Substitutions in a minibinder against a bacterial four-helix bundle protein

The target was a bacterial four-helix bundle protein, or possibly one domain of it.

Target sequence: MSIQSYRELDAWKLGMELAEACYRLSQTFPTEHRYELTSQVRRAALSVPSNVAEGYGRRNRGEYLQFLGIARGSLRELETCLILAQRIEIGKGADEVLEKCDRVGRVLYGLEKSLTRSGT

Starting binder sequence: DDDDDDDDDDEEDEKDVIPALEPDATRFSDTMDKMIRILKKDFKNDKGYLKLIKQLEELQKKFKKLLKKAKTIDDFYEAQEIRNEFYLAIKNN

Predicted structure:
Amino acid sequence: MSIQSYRELDAWKLGMELAEACYRLSQTFPTEHRYELTSQVRRAALSVPSNVAEGYGRRNRGEYLQFLGIARGSLRELETCLILAQRIEIGKGADEVLEKCDRVGRVLYGLEKSLTRSGT
Amino acid sequence: DDDDDDDDDDEEDEKDVIPALEPDATRFSDTMDKMIRILKKDFKNDKGYLKLIKQLEELQKKFKKLLKKAKTIDDFYEAQEIRNEFYLAIKNN
């Protein structure tokens, strides 16, 4: 019996690892209003694996691809937040998290490509 | 006499996904607001960042306009293209 769960997808596994890393990194962020990026980082990071899982559960491939597109957009949002955090000097350790973002991005691309190559 | 849309199948798929697309776009809109506010506070006197901030504000305006009238998946994808432009502007500046 083949794997029947989104939890076996590399995109989901690496997305969860990314979300965990973002949670730990954002624990170091200031709580002042002018630097409040914690909620945006955590929400964007969790959106990645959440949308991978949602897409996997959909009946048709078009919907699966649409949710993977949402995950990709959330990854871009997360990357943008992390780059900003570095520029305002609150994101020590963000380079390692950005490397995880790159890895997740590559796996998302591969998954999307495999679904479009399969056709209907 | 009527011009029928021959893409009815695509519109059905759009309706099934749109409830997920709308909250995602709204969340990004809030993120843009926060990022621009941070940049203005920390870099308001930096000439290079003023140019970036103006660019980001124009992207934000375009995004909010598209989101306000978005009804189809293609509309939301057009808005999502702005998200990528926002990312690239920050990354490359």

Every structure and verdict here came from prediction, and no affinity was measured.

The first mutant of the binder combined V to Q at position 17, K to R at position 34 and F to Y at position 86. In the parent, the best design so far, loop residue V17 lay against target E63 and Q66, K34 in helix 2 against target Q40, and F86 in helix 4 against target T80. The calculation strongly disfavored the mutant and gave no reliable complex. Added polarity at 17 and 86 may have spoiled their packing, but the substitutions could not be judged separately.

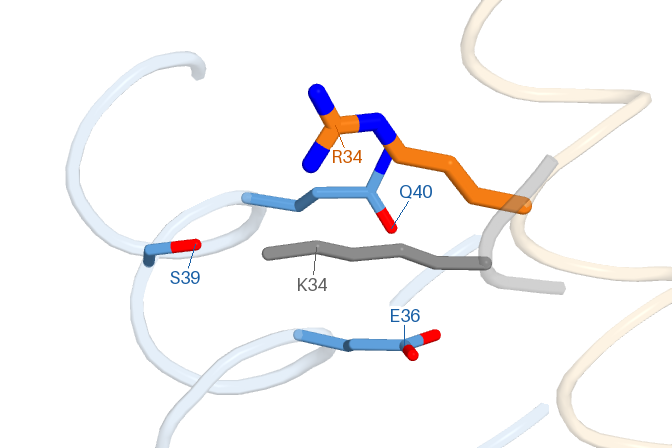
K to R at position 34 near target E36, S39 and Q40, with the old side chain gray, the new one orange and target residues blue. Dashes in these pictures mark polar contacts in a single prediction; the text follows the consensus of the predictions, so the two can differ.

The next mutant carried D to P at position 30, Y to F at position 49, F to I at position 86 and I to K at position 90. D30 had grazed target Q40, Y49 in helix 3 had leaned on target R87, and F86 had met target T80. I90 had covered target T80 and I83, its backbone hydrogen-bonded to target R87. The set was predicted to be highly deleterious, and its placement was uncertain. Proline could have disrupted helix 2, and lysine brought charge to a largely nonpolar contact.

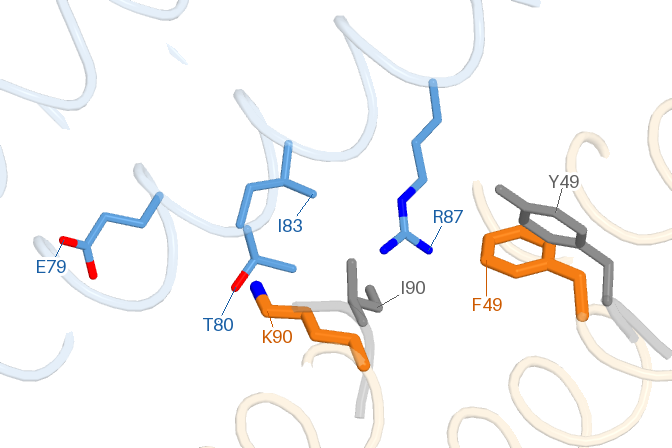
I to K at position 90 and Y to F at position 49, overlaid on the parent's pose, with target E79, T80, I83 and R87.

T to R at position 31 came with F to W at position 43 and I to W at position 90. T31 had hydrogen-bonded to target Q40 and E77, F43 had touched target I88, and I90 had touched target T80 and I83. This mutant was heavily disfavored, with no dependable binding mode. Each new side chain was larger, so crowding was a plausible cause.

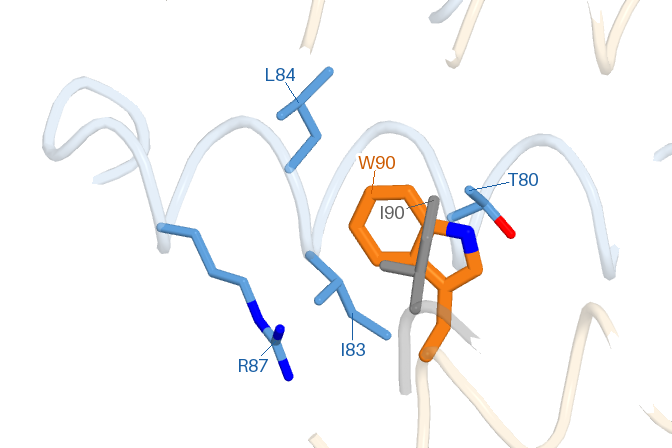
I to W at position 90 with target T80, I83, L84 and R87.

Another mutant joined L to M at position 21, I to V at position 38, N to L at position 84 and I to L at position 90. Binder L21 had contacted target I70, and I38 target L37, L84 and I88. Binder N84 had hydrogen-bonded to target R76, while I90 sat on target T80 and I83. The predicted effect was severely deleterious. M21 and L84 of the binder scarcely reached their partners, V38 lost target L37, and L90 kept only the backbone bond to target R87. These scattered losses probably added up.

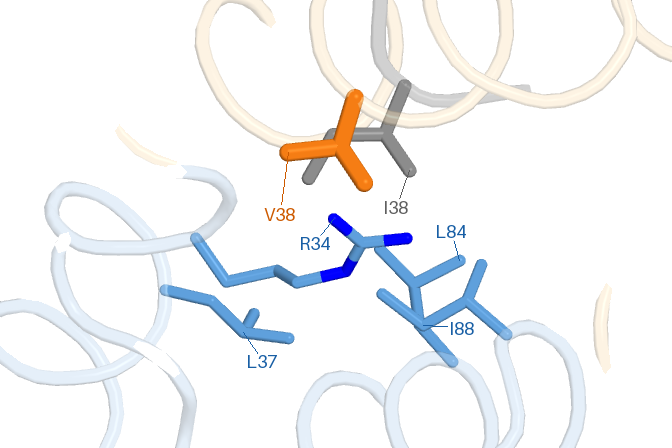
I to V at position 38 with target R34, L37, L84 and I88.

L to A at position 39, L to W at position 52, Y to N at position 87 and I to V at position 90 were tried together. L39 had rested on target L84, and L52 had brushed target R87. Y87 had spanned target R76, E79 and T80, and I90 target T80 and I83. The calculation strongly disfavored the combination and could not place it with confidence. Smaller side chains at 39, 87 and 90 likely removed too much packing surface.

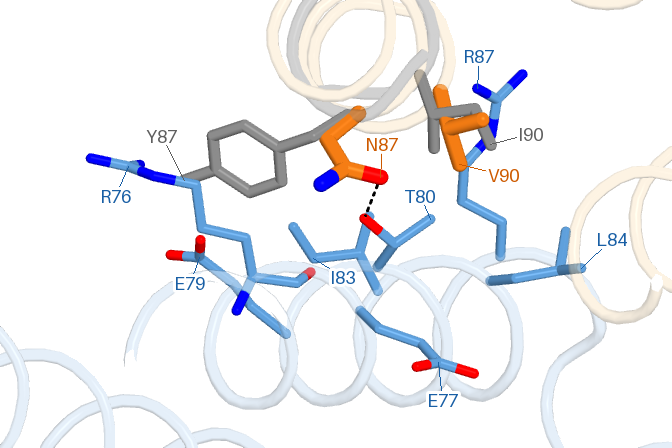
I to V at position 90 and Y to N at position 87, with target R76, E79, T80, I83 and R87.

K to Q at position 91 altered a helix 4 residue that lay along target I83. It was predicted to be deleterious. Q91 kept that contact and added hydrogen bonds to target T80 and, through its backbone, target R87. However, binder R83 and N84 lost their bonds to target G73 and R76, and F86 left target T80. The local gain apparently did not repay the losses along the helix.

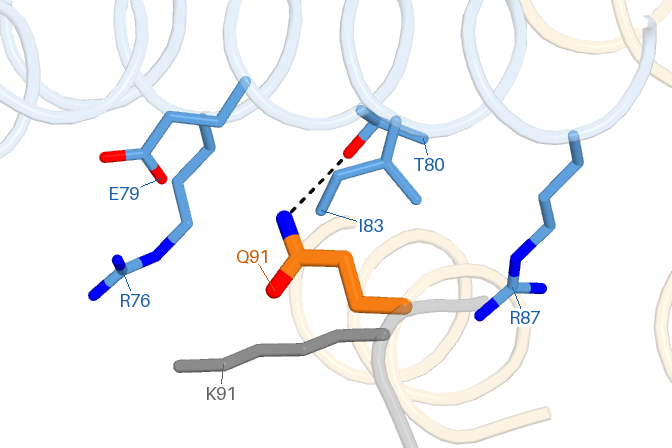
K to Q at position 91 with target R76, E79, T80, I83 and R87.

M to E at position 35 replaced a helix 2 side chain nestled against target T80, C81 and L84. The substitution was strongly disfavored, and no trustworthy complex emerged. Glutamate on this mostly nonpolar patch would have had to shed water with no opposite charge to compensate.

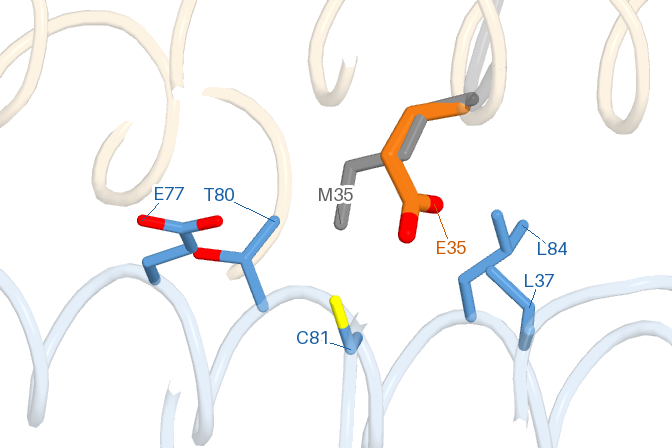
M to E at position 35, overlaid on the parent's pose, with target L37, E77, T80, C81 and L84.

D to V at position 42 changed a helix 2 residue that hydrogen-bonded to target Y35 and touched target I88. The calculation disfavored it by a wide margin. V42 kept only the I88 contact and the binder shifted, pulling distant V17 and A20 off target E63 and F67. A short, branched side chain may have been unable to steady this edge of the interface.

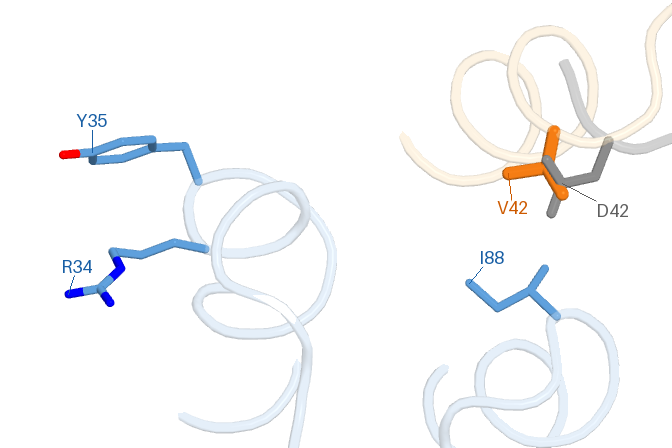
D to V at position 42 with target R34, Y35 and I88.

The following mutant had D to R at position 16, I to L at position 38 and K to Y at position 91. D16 had sat close to the like charge of target E63, I38 against target L37, L84 and I88, and K91 against target I83. The trio was predicted to be highly deleterious. Although arginine might have relieved the repulsion, no credible pose was found, and the cause remained unclear.

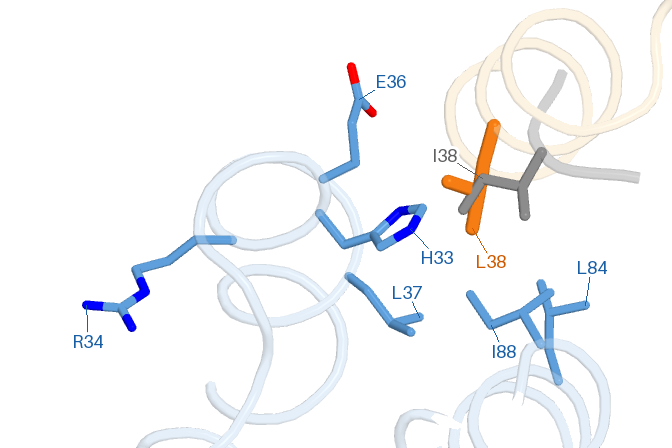
I to L at position 38 with target H33, L37, L84 and I88.

G to K at position 48 affected a helix 3 residue with no lasting target contact. It was favored by the calculation, and the mutant became the parent. K48 did not engage the target either. Elsewhere, D30 gained a salt bridge to target R43 and the N93 backbone a hydrogen bond to target R87, while I38 lost target I88. Any benefit was presumably indirect, perhaps because lysine supports a helix better than glycine does.

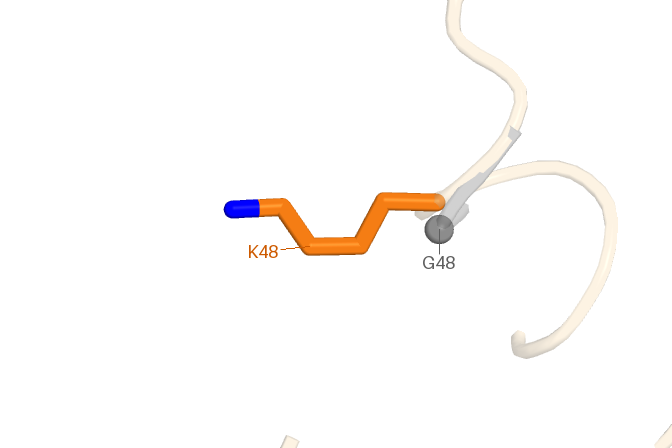
G to K at position 48, with the old binder overlaid on the new pose and no target residue near enough to draw.

This parent received L to Y at position 21, D to K at position 30 and I to L at position 90. L21 had touched target I70, D30 had paired with target R43, and I90 had covered target T80, I83 and L84. The mutant was predicted to be beneficial, and all three substitutions were carried forward. Y21 reached target Q66 as well as I70 and hydrogen-bonded to the Q66 backbone. Nearby, binder I18 settled against target Q66 and F67 as V17 withdrew. K30 gave up the salt bridge, and L90 preserved the old contacts. A better-seated loop may have explained the gain, though no substitution was isolated.

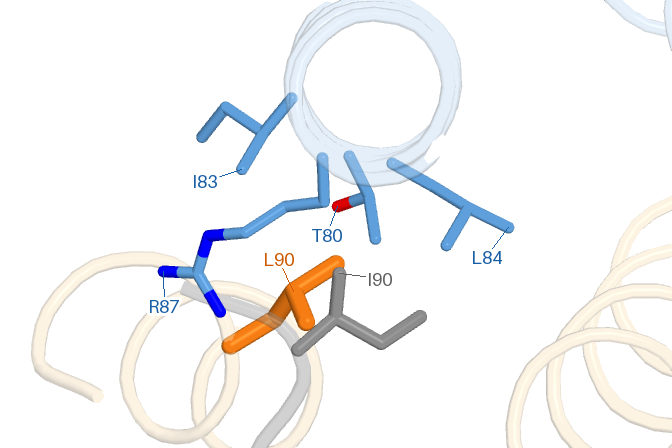
I to L at position 90 with target T80, I83, L84 and R87.

Next came R to L at position 27, K to R at position 30, I to G at position 38 and L to K at position 90. R27 had lain along target R43, hydrogen-bonded to target S74 and formed a salt bridge with target E77. K30 had skimmed target Q40, I38 had met target L84 and I88, and L90 had met target T80, I83 and L84. The calculation strongly disfavored this mutant, leaving its pose unresolved. Loss of the polar links at 27 and of nonpolar packing at 38 and 90 could each have contributed.

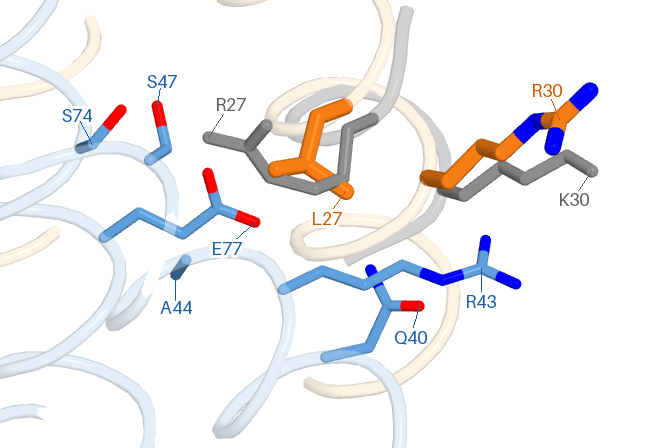
R to L at position 27 and K to R at position 30, overlaid on the parent's pose, with target Q40, R43, S74 and E77.

I to M at position 18 was combined with R to E at position 27, M to I at position 35 and L to F at position 39. I18 had nestled among target E63, Q66, F67 and I70, and R27 had bonded to target S74 and E77. M35 had touched target T80 and L84, and L39 target L84. The result was predicted to be severely deleterious. M18 disengaged, and E27 traded its bonds for a salt bridge to target R43. I35 and F39 kept their partners, F39 adding target R87, but Y49 lost its hydrogen bond to that arginine. The new ion pair probably could not offset these losses.

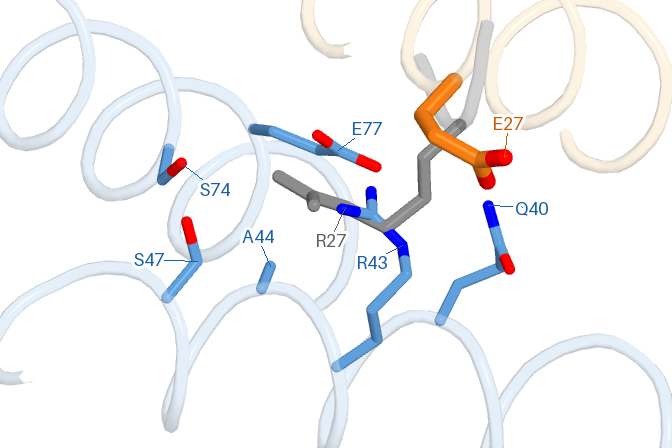
R to E at position 27 with target Q40, R43, S74 and E77.

A further mutant carried K to T at position 34, I to L at position 38, D to Y at position 42 and R to K at position 83. K34 had lain against target E36 and Q40, and I38 against target L84 and I88. D42 by now hardly reached target I88, and R83 hydrogen-bonded to the backbone of target G73. The calculation favored this mutant, which became the parent. T34 gained a hydrogen bond to target Q40 as T31 lost one. L38 kept target L84, Y42 covered target I88, and K83 touched target G73 without the bond. The aromatic ring may have supplied coverage that valine could not, although the credit belonged to the set. Leucine at 38, also present in a disfavored mutant, was evidently tolerated here.

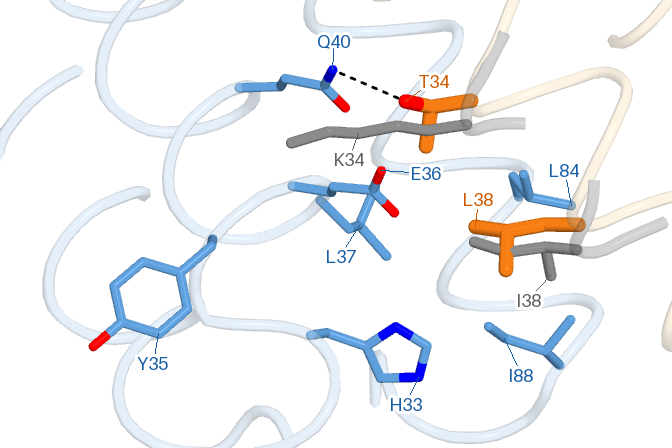
K to T at position 34 and I to L at position 38, with target E36, L37, Q40, L84 and I88.

T to L at position 31, M to F at position 35, F to Y at position 43 and Y to D at position 49 followed. T31 had hydrogen-bonded to target E77, and M35 had fitted against target T80, C81 and L84. F43 had touched target R87 and I88, and Y49 had hydrogen-bonded to target R87. Together they were predicted to be highly deleterious. L31 stayed beside target E77 but could not bond to it, while F35 kept the methionine's partners. Y43 bonded to target R87 but left I88, and D49 made no stable contact. Placing a nonpolar group against a carboxylate may have been one of several costs.

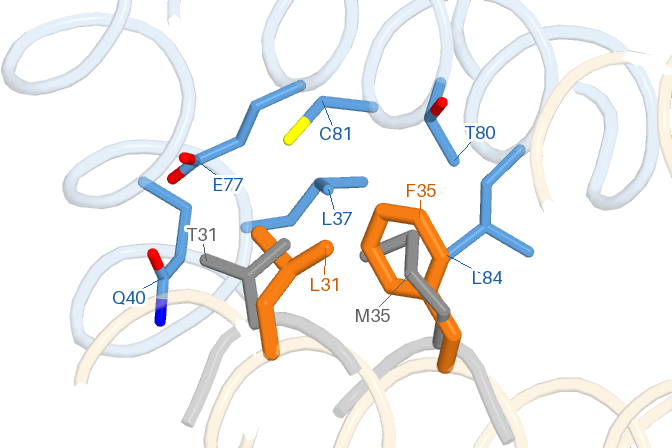
M to F at position 35 and T to L at position 31, with target Q40, E77, T80, C81 and L84.

Another combination was V to Q at position 17, I to L at position 18, T to N at position 34 and K to D at position 83. V17 had grazed target Q66, and I18 had contacted target E63, Q66, F67 and I70. T34 had bonded to target Q40, and K83 had touched target G73. The mutant was heavily disfavored. The binder shifted, with Q17 and L18 largely detached. N34 bonded to target E77, which F28 and T31 released, and D83 formed a salt bridge with target R76. As with methionine at 18, the loop may have missed the branched shape of isoleucine.

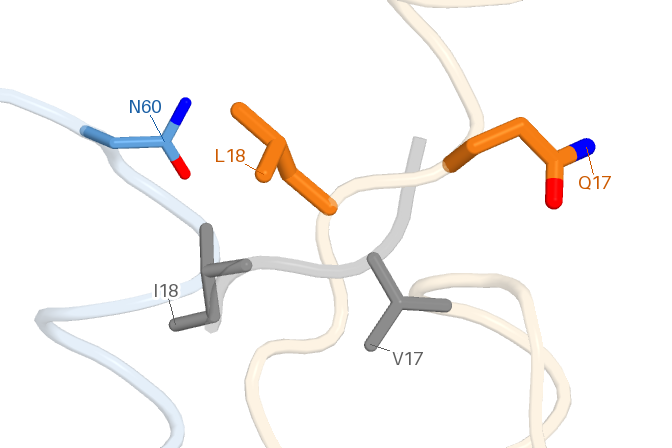
I to L at position 18 and V to Q at position 17 near target N60, with the old binder overlaid on the new pose.

R to K at position 37 accompanied Y to L at position 87 and K to Q at position 91. R37 had formed a salt bridge with target E36, Y87 had stretched across target R76, E79 and I83, and K91 had touched target I83. The prediction was strongly deleterious. K37 kept the bridge, L87 contacted target R76, E77 and T80, and Q91 added hydrogen bonds. However, binder F76 and Q80 left target G69, and L39 left target L84. Helix 4 seemed to have seated less well, as it had with glutamine alone at 91.

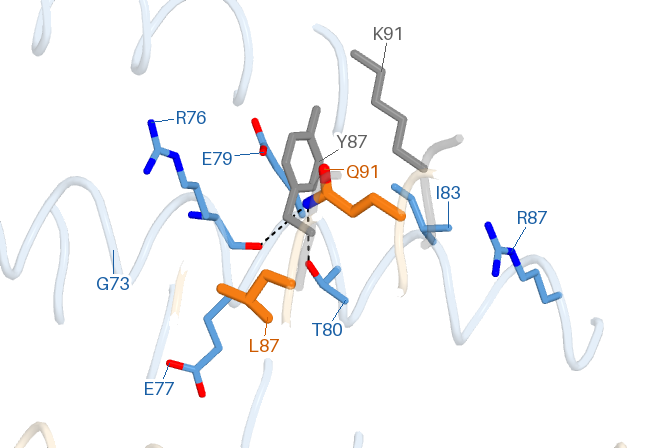
Y to L at position 87 and K to Q at position 91, with target R76, E77, E79, T80, I83 and R87.

Y to N at position 87 was then made alone, replacing the ring that lay over target R76, E79 and I83. The calculation strongly disfavored it. N87 hydrogen-bonded to target T80 and the R76 backbone, but binder F76 lost target Q66, G69 and I70. The broad ring probably helped position the whole helix, a role that small polar contacts did not fill.

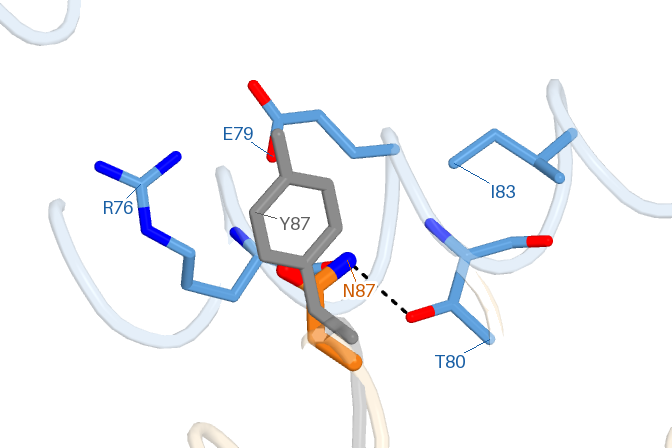
Y to N at position 87 with target R76, E79, T80 and I83.

The best design was therefore the parent carrying Y21, K30, T34, L38, Y42, K48, K83 and L90. The calculation favored it greatly over the start and modelled its interface with confidence.

Final binder sequence: DDDDDDDDDDEEDEKDVIPAYEPDATRFSKTMDTMIRLLKKYFKNDKKYLKLIKQLEELQKKFKKLLKKAKTIDDFYEAQEIKNEFYLALKNN

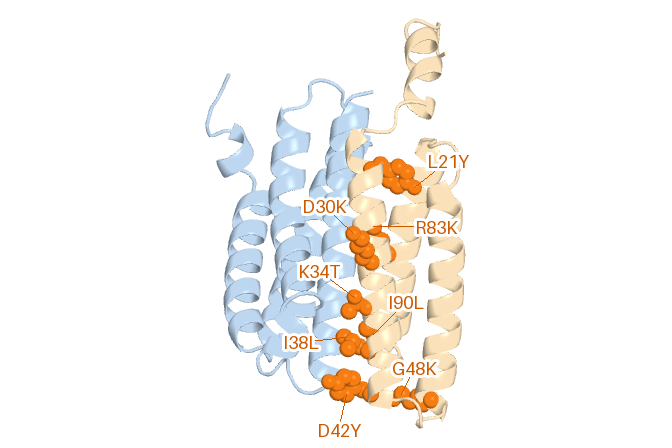
The whole final complex, with the target pale blue, the binder pale orange and side chains that differ from the start as orange spheres.

Overall, the predictions favored nonpolar coverage of target T80, C81, I83, L84 and I88, supplied by binder M35, L38, L39, Y42, F43 and L90. In helix 4, they favored tyrosine at 87 over target R76 and E79, and lysine at 91 beside target I83. At the other end, binder I18 and F76 covered the patch around target Q66 and I70. Polar support came from binder T31 to target E77, T34 to target Q40, R37 to target E36, N84 to target R76 and Y49 to target R87, and every favored design retained arginine at 27.

The clearest things to avoid, each tested alone, were glutamate at 35, valine at 42, asparagine at 87 and glutamine at 91. Replacing I18, R27 or T31, or putting lysine at 90, was disfavored only in combinations, so those warnings were less certain. New hydrogen bonds and salt bridges did not rescue mutants that lost packing elsewhere.